An arginine on a helix of PatD, the heterocyst frequency control protein from Oscillatoriales, has several side chains of a nanobody gathered around it. PatD is our target, and the nanobody is the binder we will mutate. Every structure and binding outcome here is a computed prediction, with no assay behind it.

The target sequence, possibly just one domain: MQTMLPRSHTEQYEDFLKSIRNLQKILSQPQPDLVSLKAGFQQSQWVYGQQITTLTSENLDVDVASRWQSVQTEILRAWRLLQTEIVFLQASRSSSTSVARLAAAQERLQKLIDYCELMLSS

The starting nanobody: EVQLVESGGGVVQPGGSLRLSCVASRISFSINNMAWYRQTPGNQRDWLATIMHDGFPIYADSVKGRFTVSRDNAKNTVYLQMNSLRPEDTALYYCRDFGRDYWGQGTLVTVSS

Computed backbone of the complex, before any changes:
Amino acid sequence: MQTMLPRSHTEQYEDFLKSIRNLQKILSQPQPDLVSLKAGFQQSQWVYGQQITTLTSENLDVDVASRWQSVQTEILRAWRLLQTEIVFLQASRSSSTSVARLAAAQERLQKLIDYCELMLSS
Amino acid sequence: EVQLVESGGGVVQPGGSLRLSCVASRISFSINNMAWYRQTPGNQRDWLATIMHDGFPIYADSVKGRFTVSRDNAKNTVYLQMNSLRPEDTALYYCRDFGRDYWGQGTLVTVSS
């Protein structure tokens, strides 16, 4: 059975998902390397800006467009929240603040992964 | 503030059935996509099913054919009908509101002889 979305959309979410899963691997280390985190986040940000924010409902059936938009809105919100947590994590100066910021970043990233996986479900 | 409350969990024998409920408060349920997840200790939460705002269901392969998600917007309630339950379905089951980043507290399902 075909997915709810055409391949022109699903290919973009597949690319994005690959990039944010790489970011998840970086964040899952006990002491994430901040240089790697910055580079990984910049790569995901580039994919997000070029391939995700540019998607439209133009060629989608009305019902599919409504379902797509409801999840796309949440992806955009989750991305903004992740950006905030990455900034806070990189600015953290204490070990207790860093642990809390890491946990928050991991939670935001997992939400993004969940939304992308929903987009790719058939 | 949105509050999600799961119920309907319990102990059941293999091959049995349970129906879980998730009641949402303080928002219009009809505009939100809702999902069911489960979690065993030491593991990540597993997505099971999503019911879109318009009633379109999407299922994980692992539960397709055994679980059915539905919604009653008049009652702000989402249901998960679980049939042909197996011991590996033992978990804490969570309802999620995709639109508000809210999770419920969970309801425990135990499938054992």

Numbering runs sequentially along each chain, without an antibody scheme. Each mutant is made from the best design so far, the incumbent, and compared with it.

## Mutant 1: D54P

We begin at that arginine, the target's R67. The binder's D54, in CDR2, lies against it and forms a salt bridge, though it also sits near the like charge of target D63. With D54P, predicted binding is far weaker, and the complex has no reliable arrangement. Proline removes the charge and constrains the backbone, and either could be responsible.

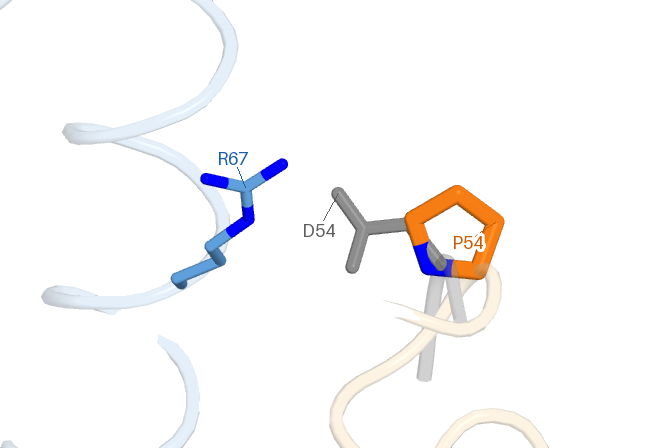
D54P laid onto the incumbent's pose near R67, with the old side chain gray, the new one orange and target residues blue. Only one of the repeated predictions is pictured each time, with dashes for its possible hydrogen bonds; the text follows the consensus of the predictions, so the two can differ.

## Mutant 2: F56A

Nearby in CDR2, F56 also rests on target R67, and F56A trims it to a methyl group. This scores far below the incumbent, with no dependable pose. An aromatic face is a good partner for arginine, and alanine probably leaves that side chain uncovered.

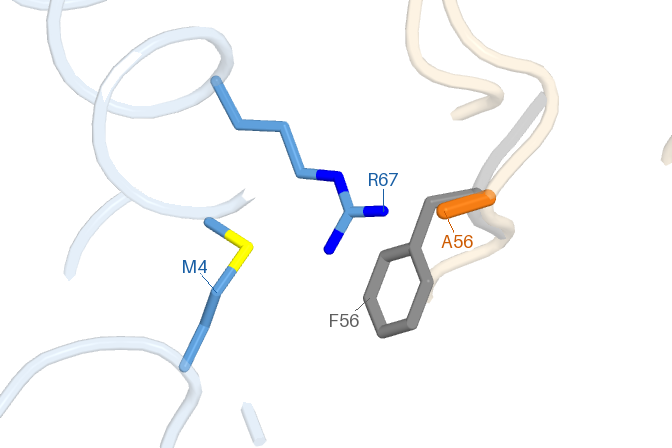
F56A overlaid on the incumbent's pose, with target M4 and R67.

## Mutant 3: D101S

Over in CDR3, D101 forms salt bridges with target R108 and K111 and leans on the lysine. D101S is computed to be highly unfavorable, leaving the binder's placement uncertain. Serine can hydrogen bond, but it offers this basic patch no countercharge, which is the likely problem.

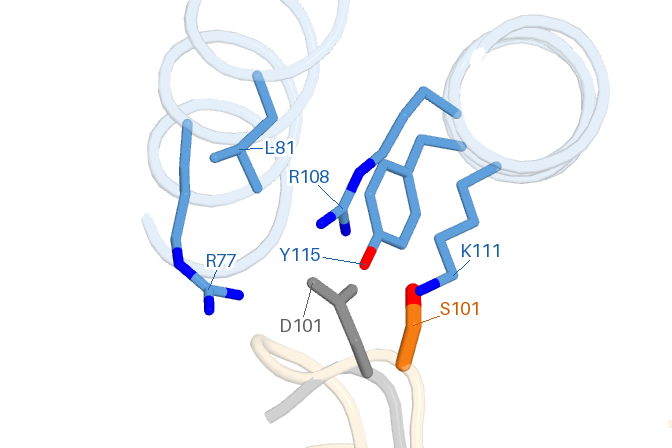
D101S overlaid on the incumbent's pose, among target R77, L81, R108, K111 and Y115.

## Mutant 4: D101V

D101V puts a branched hydrocarbon where the aspartate meets target R108 and K111. The modelled interface deteriorates sharply, and no convincing complex emerges. Whatever nonpolar contact valine might offer apparently cannot replace the ion pairs.

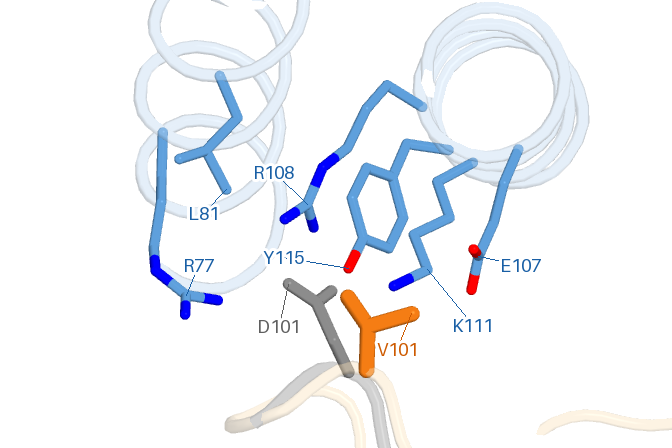
D101V superimposed on the incumbent's pose, facing target R77, R108 and K111.

## Mutant 5: M52L

Back in CDR2, M52 nestles against target R67. M52L keeps it hydrophobic and about the same size. The mutation is predicted to be very harmful, and the docking becomes unreliable. Methionine is slender and flexible, so leucine's branch may fit poorly beside the arginine.

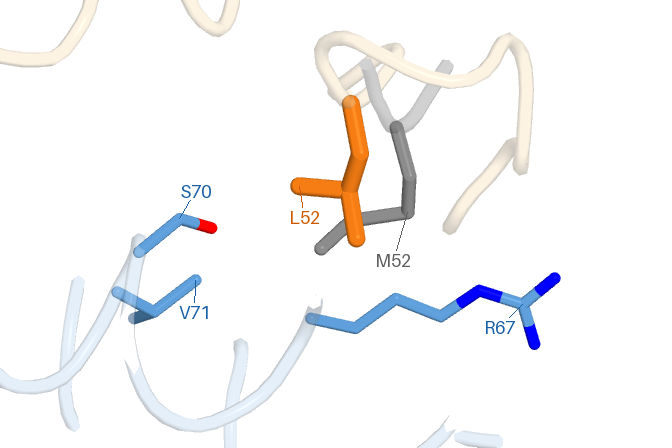
M52L with target R67, S70 and V71.

## Mutant 6: G99L

G99, in CDR3, only grazes target E74 and R77. G99L gives it a bulky side chain, and the mutant scores below the incumbent. Without a trustworthy pose we can only infer why: leucine may be too large for this space.

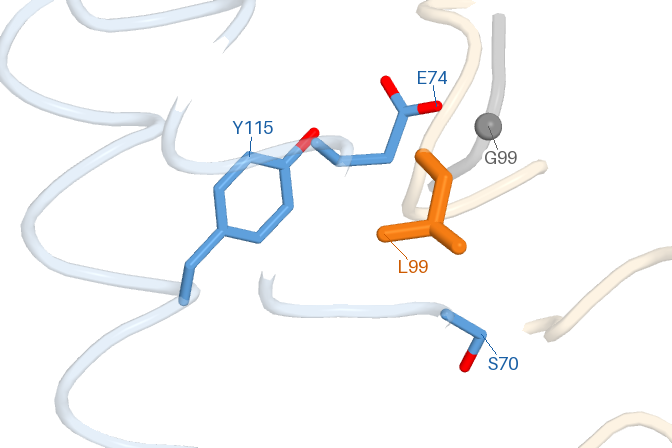
G99L near target S70, E74 and Y115.

## Mutant 7: N33H

In CDR1, N33 hydrogen bonds to target S70. Under N33H, predicted binding is much weaker, and the binder finds no definite position. Histidine can hydrogen bond too, but its larger ring probably cannot reproduce the amide's geometry.

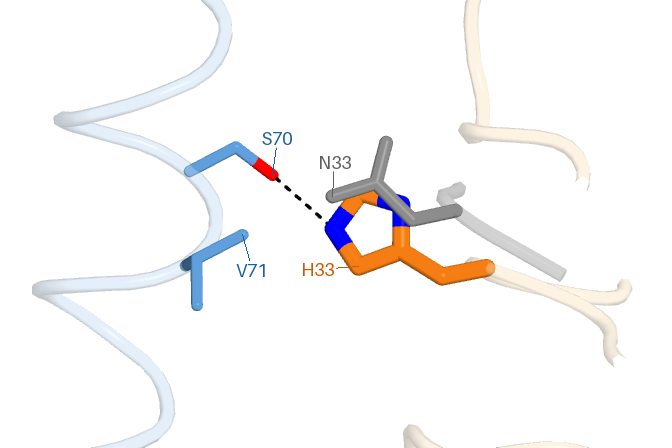
N33H beside target S70 and V71.

## Mutant 8: D101G

D101G removes the side chain that pairs with target R108 and K111. The result scores far below the incumbent, again with an uncertain pose. Glycine adds no bulk, so the lost charge looks a better explanation than crowding, although a looser loop could contribute.

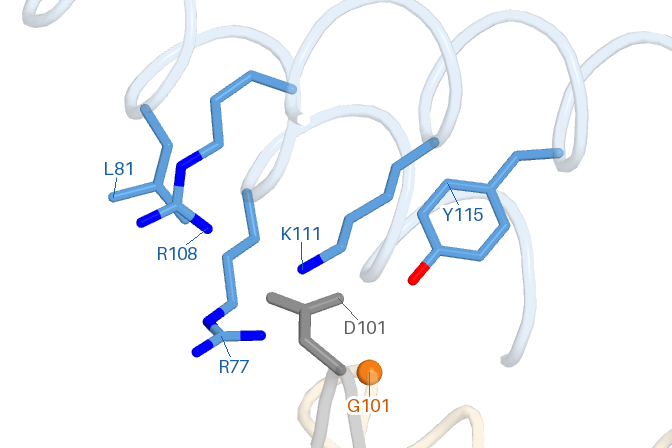
D101G placed on the incumbent's pose, with target R77, R108, K111 and Y115.

## Mutant 9: H53S

H53, in CDR2, hydrogen bonds to target S66, and H53S substitutes a smaller polar group. The modelled interface deteriorates badly, with no credible docking. Serine may simply be too short to reach the same partner.

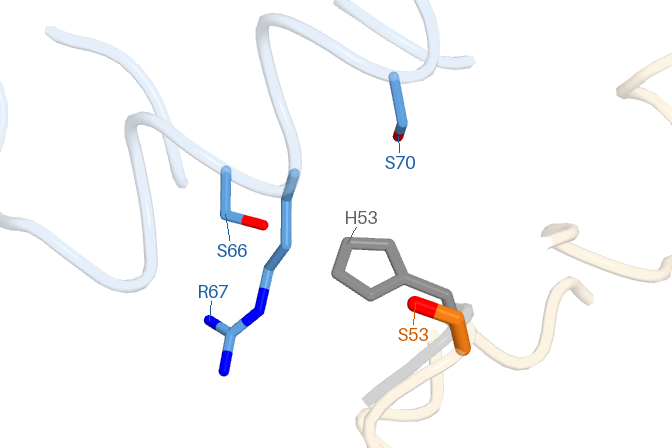
H53S overlaid on the incumbent's pose, near target S66, R67 and S70.

## Mutant 10: G99A

G99A adds just a methyl to the glycine that brushes target E74 and R77. It is predicted to be harmless, scoring about level with the incumbent, which stays. The alanine settles against E74, while the binder's framework K64 loses its hydrogen bond to the backbone of target S122. There seems to be room for a methyl, if not for leucine.

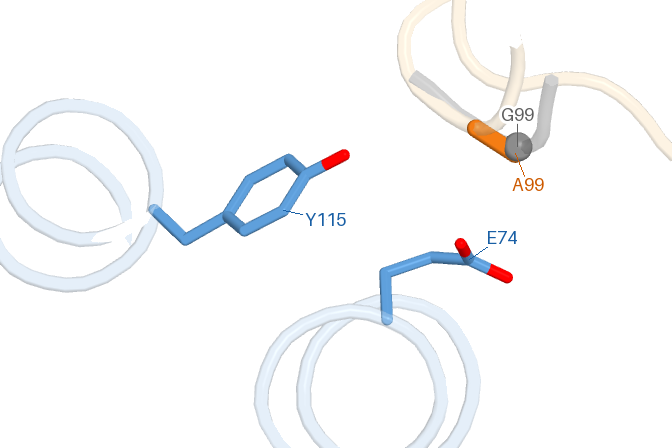
G99A with target E74 and Y115.

## Mutant 11: D101T

D101T offers target R108 and K111 a hydroxyl and a methyl in place of the carboxylate. This is computed to be strongly unfavorable, and the complex is poorly defined. As with serine, polarity without charge appears insufficient.

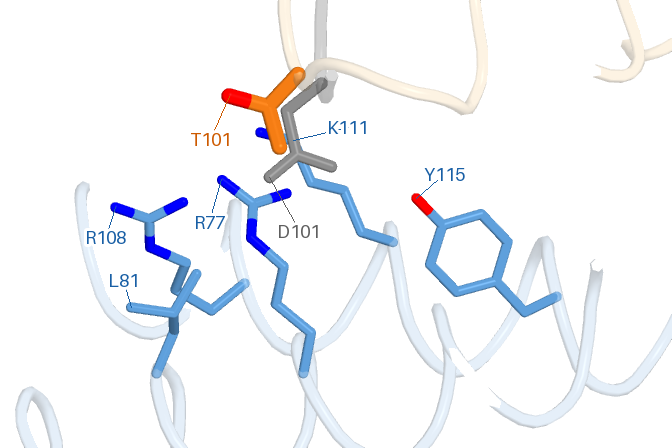
D101T superimposed on the incumbent's pose, among target R77, L81, R108, K111 and Y115.

## Mutant 12: F98Y

F98, in CDR3, presses against target Y115 and L118, and its backbone hydrogen bonds to Y115. F98Y adds only a hydroxyl. Predicted binding is far weaker, with no reliable pose to inspect. Perhaps the ring fits too snugly for an extra atom, or the hydroxyl would be buried without a partner.

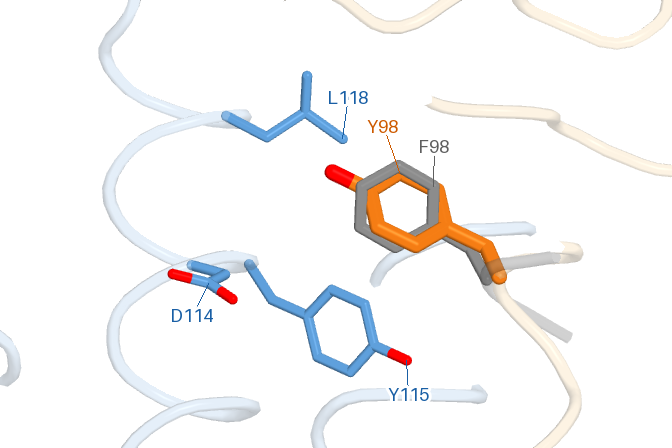
F98Y beside target D114, Y115 and L118.

## Mutant 13: R100K

R100, also in CDR3, has no lasting contact with the target. R100K leaves predicted binding essentially unchanged, so we keep the incumbent. Lysine finds no regular partner either, as we might expect when one long, positive side chain replaces another.

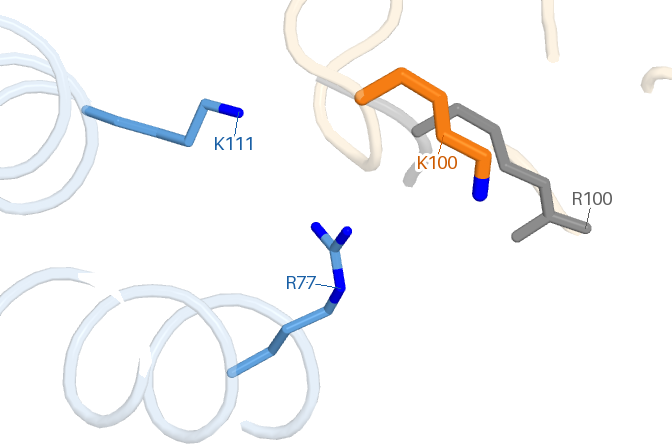
R100K near target R77 and K111.

## Mutant 14: R100H

R100H replaces that same unengaged arginine with a compact, mostly neutral ring. The mutant scores far above the incumbent and takes its place.

H100 makes a backbone hydrogen bond to target K111. Elsewhere, the binder's Y37 gains a hydrogen bond to target D114, its H53 rests against S66, and its R96 forms a salt bridge with E107, while its K64 lets go of the S122 backbone. Since the new bond at position 100 uses the backbone, the side chain's effect is probably indirect. Removing a positive charge near target R77 and K111 may let the loop settle closer, which would explain why lysine changes nothing.

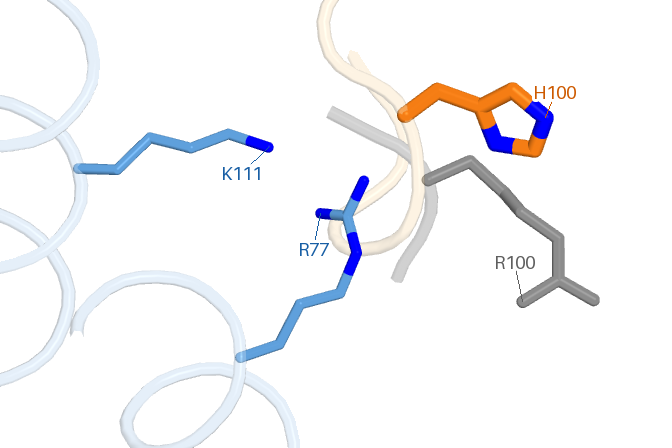
R100H with target R77 and K111.

## Mutant 15: D101Q

In the new incumbent, which carries R100H, D101 forms salt bridges with target R77 as well as R108 and K111. D101Q is predicted to be severely harmful, and the pose becomes doubtful. A neutral amide presumably cannot balance so much positive charge.

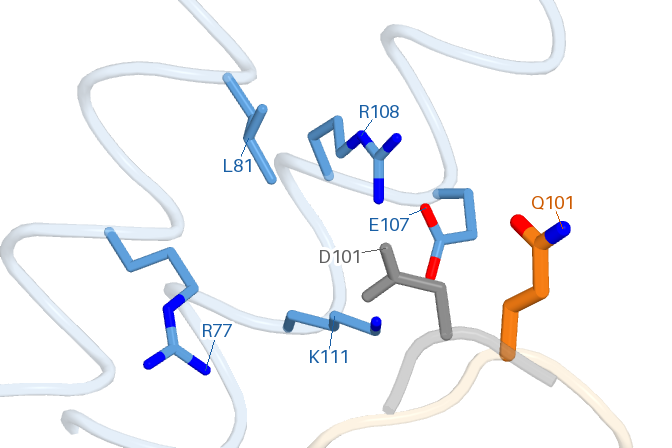
D101Q among target R77, L81, E107, R108 and K111.

## Mutant 16: D101L

D101L sets a hydrophobic group of roughly aspartate's shape against its partners, target R77, R108 and K111. This scores far below the incumbent and yields no dependable complex. Small or large, polar or nonpolar, the replacements here all lack negative charge, which points to that charge as the requirement.

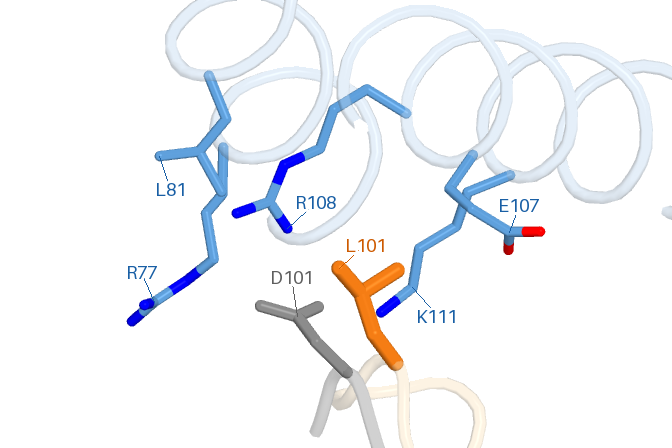
D101L facing target R77, R108 and K111.

## Mutant 17: I58V

I58, in CDR2, touches target Q2 and L118, and I58V shortens it by a carbon. The modelled interface improves, and this mutant becomes the incumbent.

Valine keeps L118 and gives up Q2. The binder's W47 now lies against target D114 and E117, and its Y59 makes a backbone hydrogen bond to S121. In exchange, binder Y37 loses its bond to D114, R96 its salt bridge with E107, and F98 a contact with E74. The smaller side chain may let this edge sit closer, though such mixed changes do not fully explain the gain.

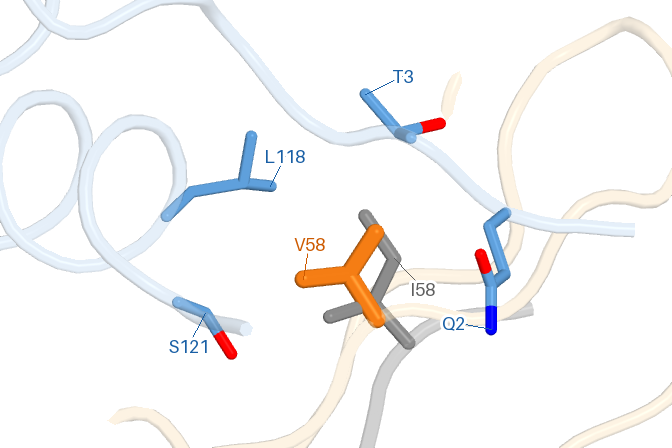
I58V with target Q2, T3, L118 and S121.

## What PatD asks of a binder

The best design overall carries R100H and I58V. Its predicted binding is far stronger than the starting design's, and its interface is modelled with confidence.

The final sequence: EVQLVESGGGVVQPGGSLRLSCVASRISFSINNMAWYRQTPGNQRDWLATIMHDGFPVYADSVKGRFTVSRDNAKNTVYLQMNSLRPEDTALYYCRDFGHDYWGQGTLVTVSS

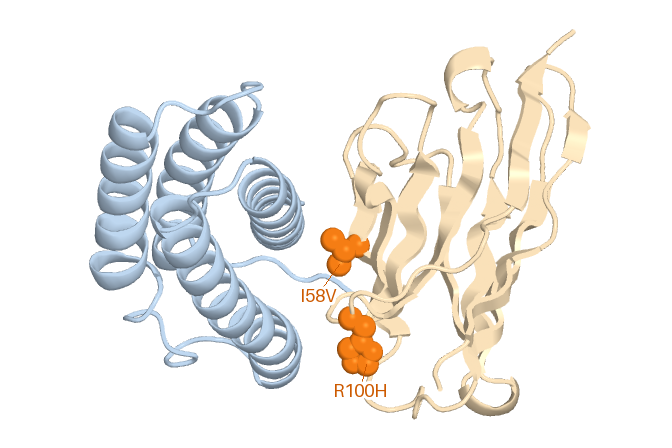
The whole final complex, with the target pale blue, the binder pale orange and the mutated side chains as orange spheres.

Around target R67, the predictions favor keeping the binder's flexible M52, aromatic F56 and acidic D54. Its N33 and H53 supply hydrogen bonds to target S70 and S66, and seem to need the right reach as well as polarity.

At the basic patch of target R108 and K111, they favor aspartate at binder position 101; glutamate remains untested. Next to it, histidine at 100 is preferred over arginine or lysine, and 99 should stay as small as glycine or alanine.

On the nonpolar surface of target Y115 and L118, they favor phenylalanine at binder position 98, with valine at 58 against L118. The binder's W47 and T50 also cover that leucine, though neither is varied here.

By these predictions, the things to avoid are a neutral residue at 101, a positive one at 100, bulk at 99, and the assumption that a conservative swap is safe at a close contact.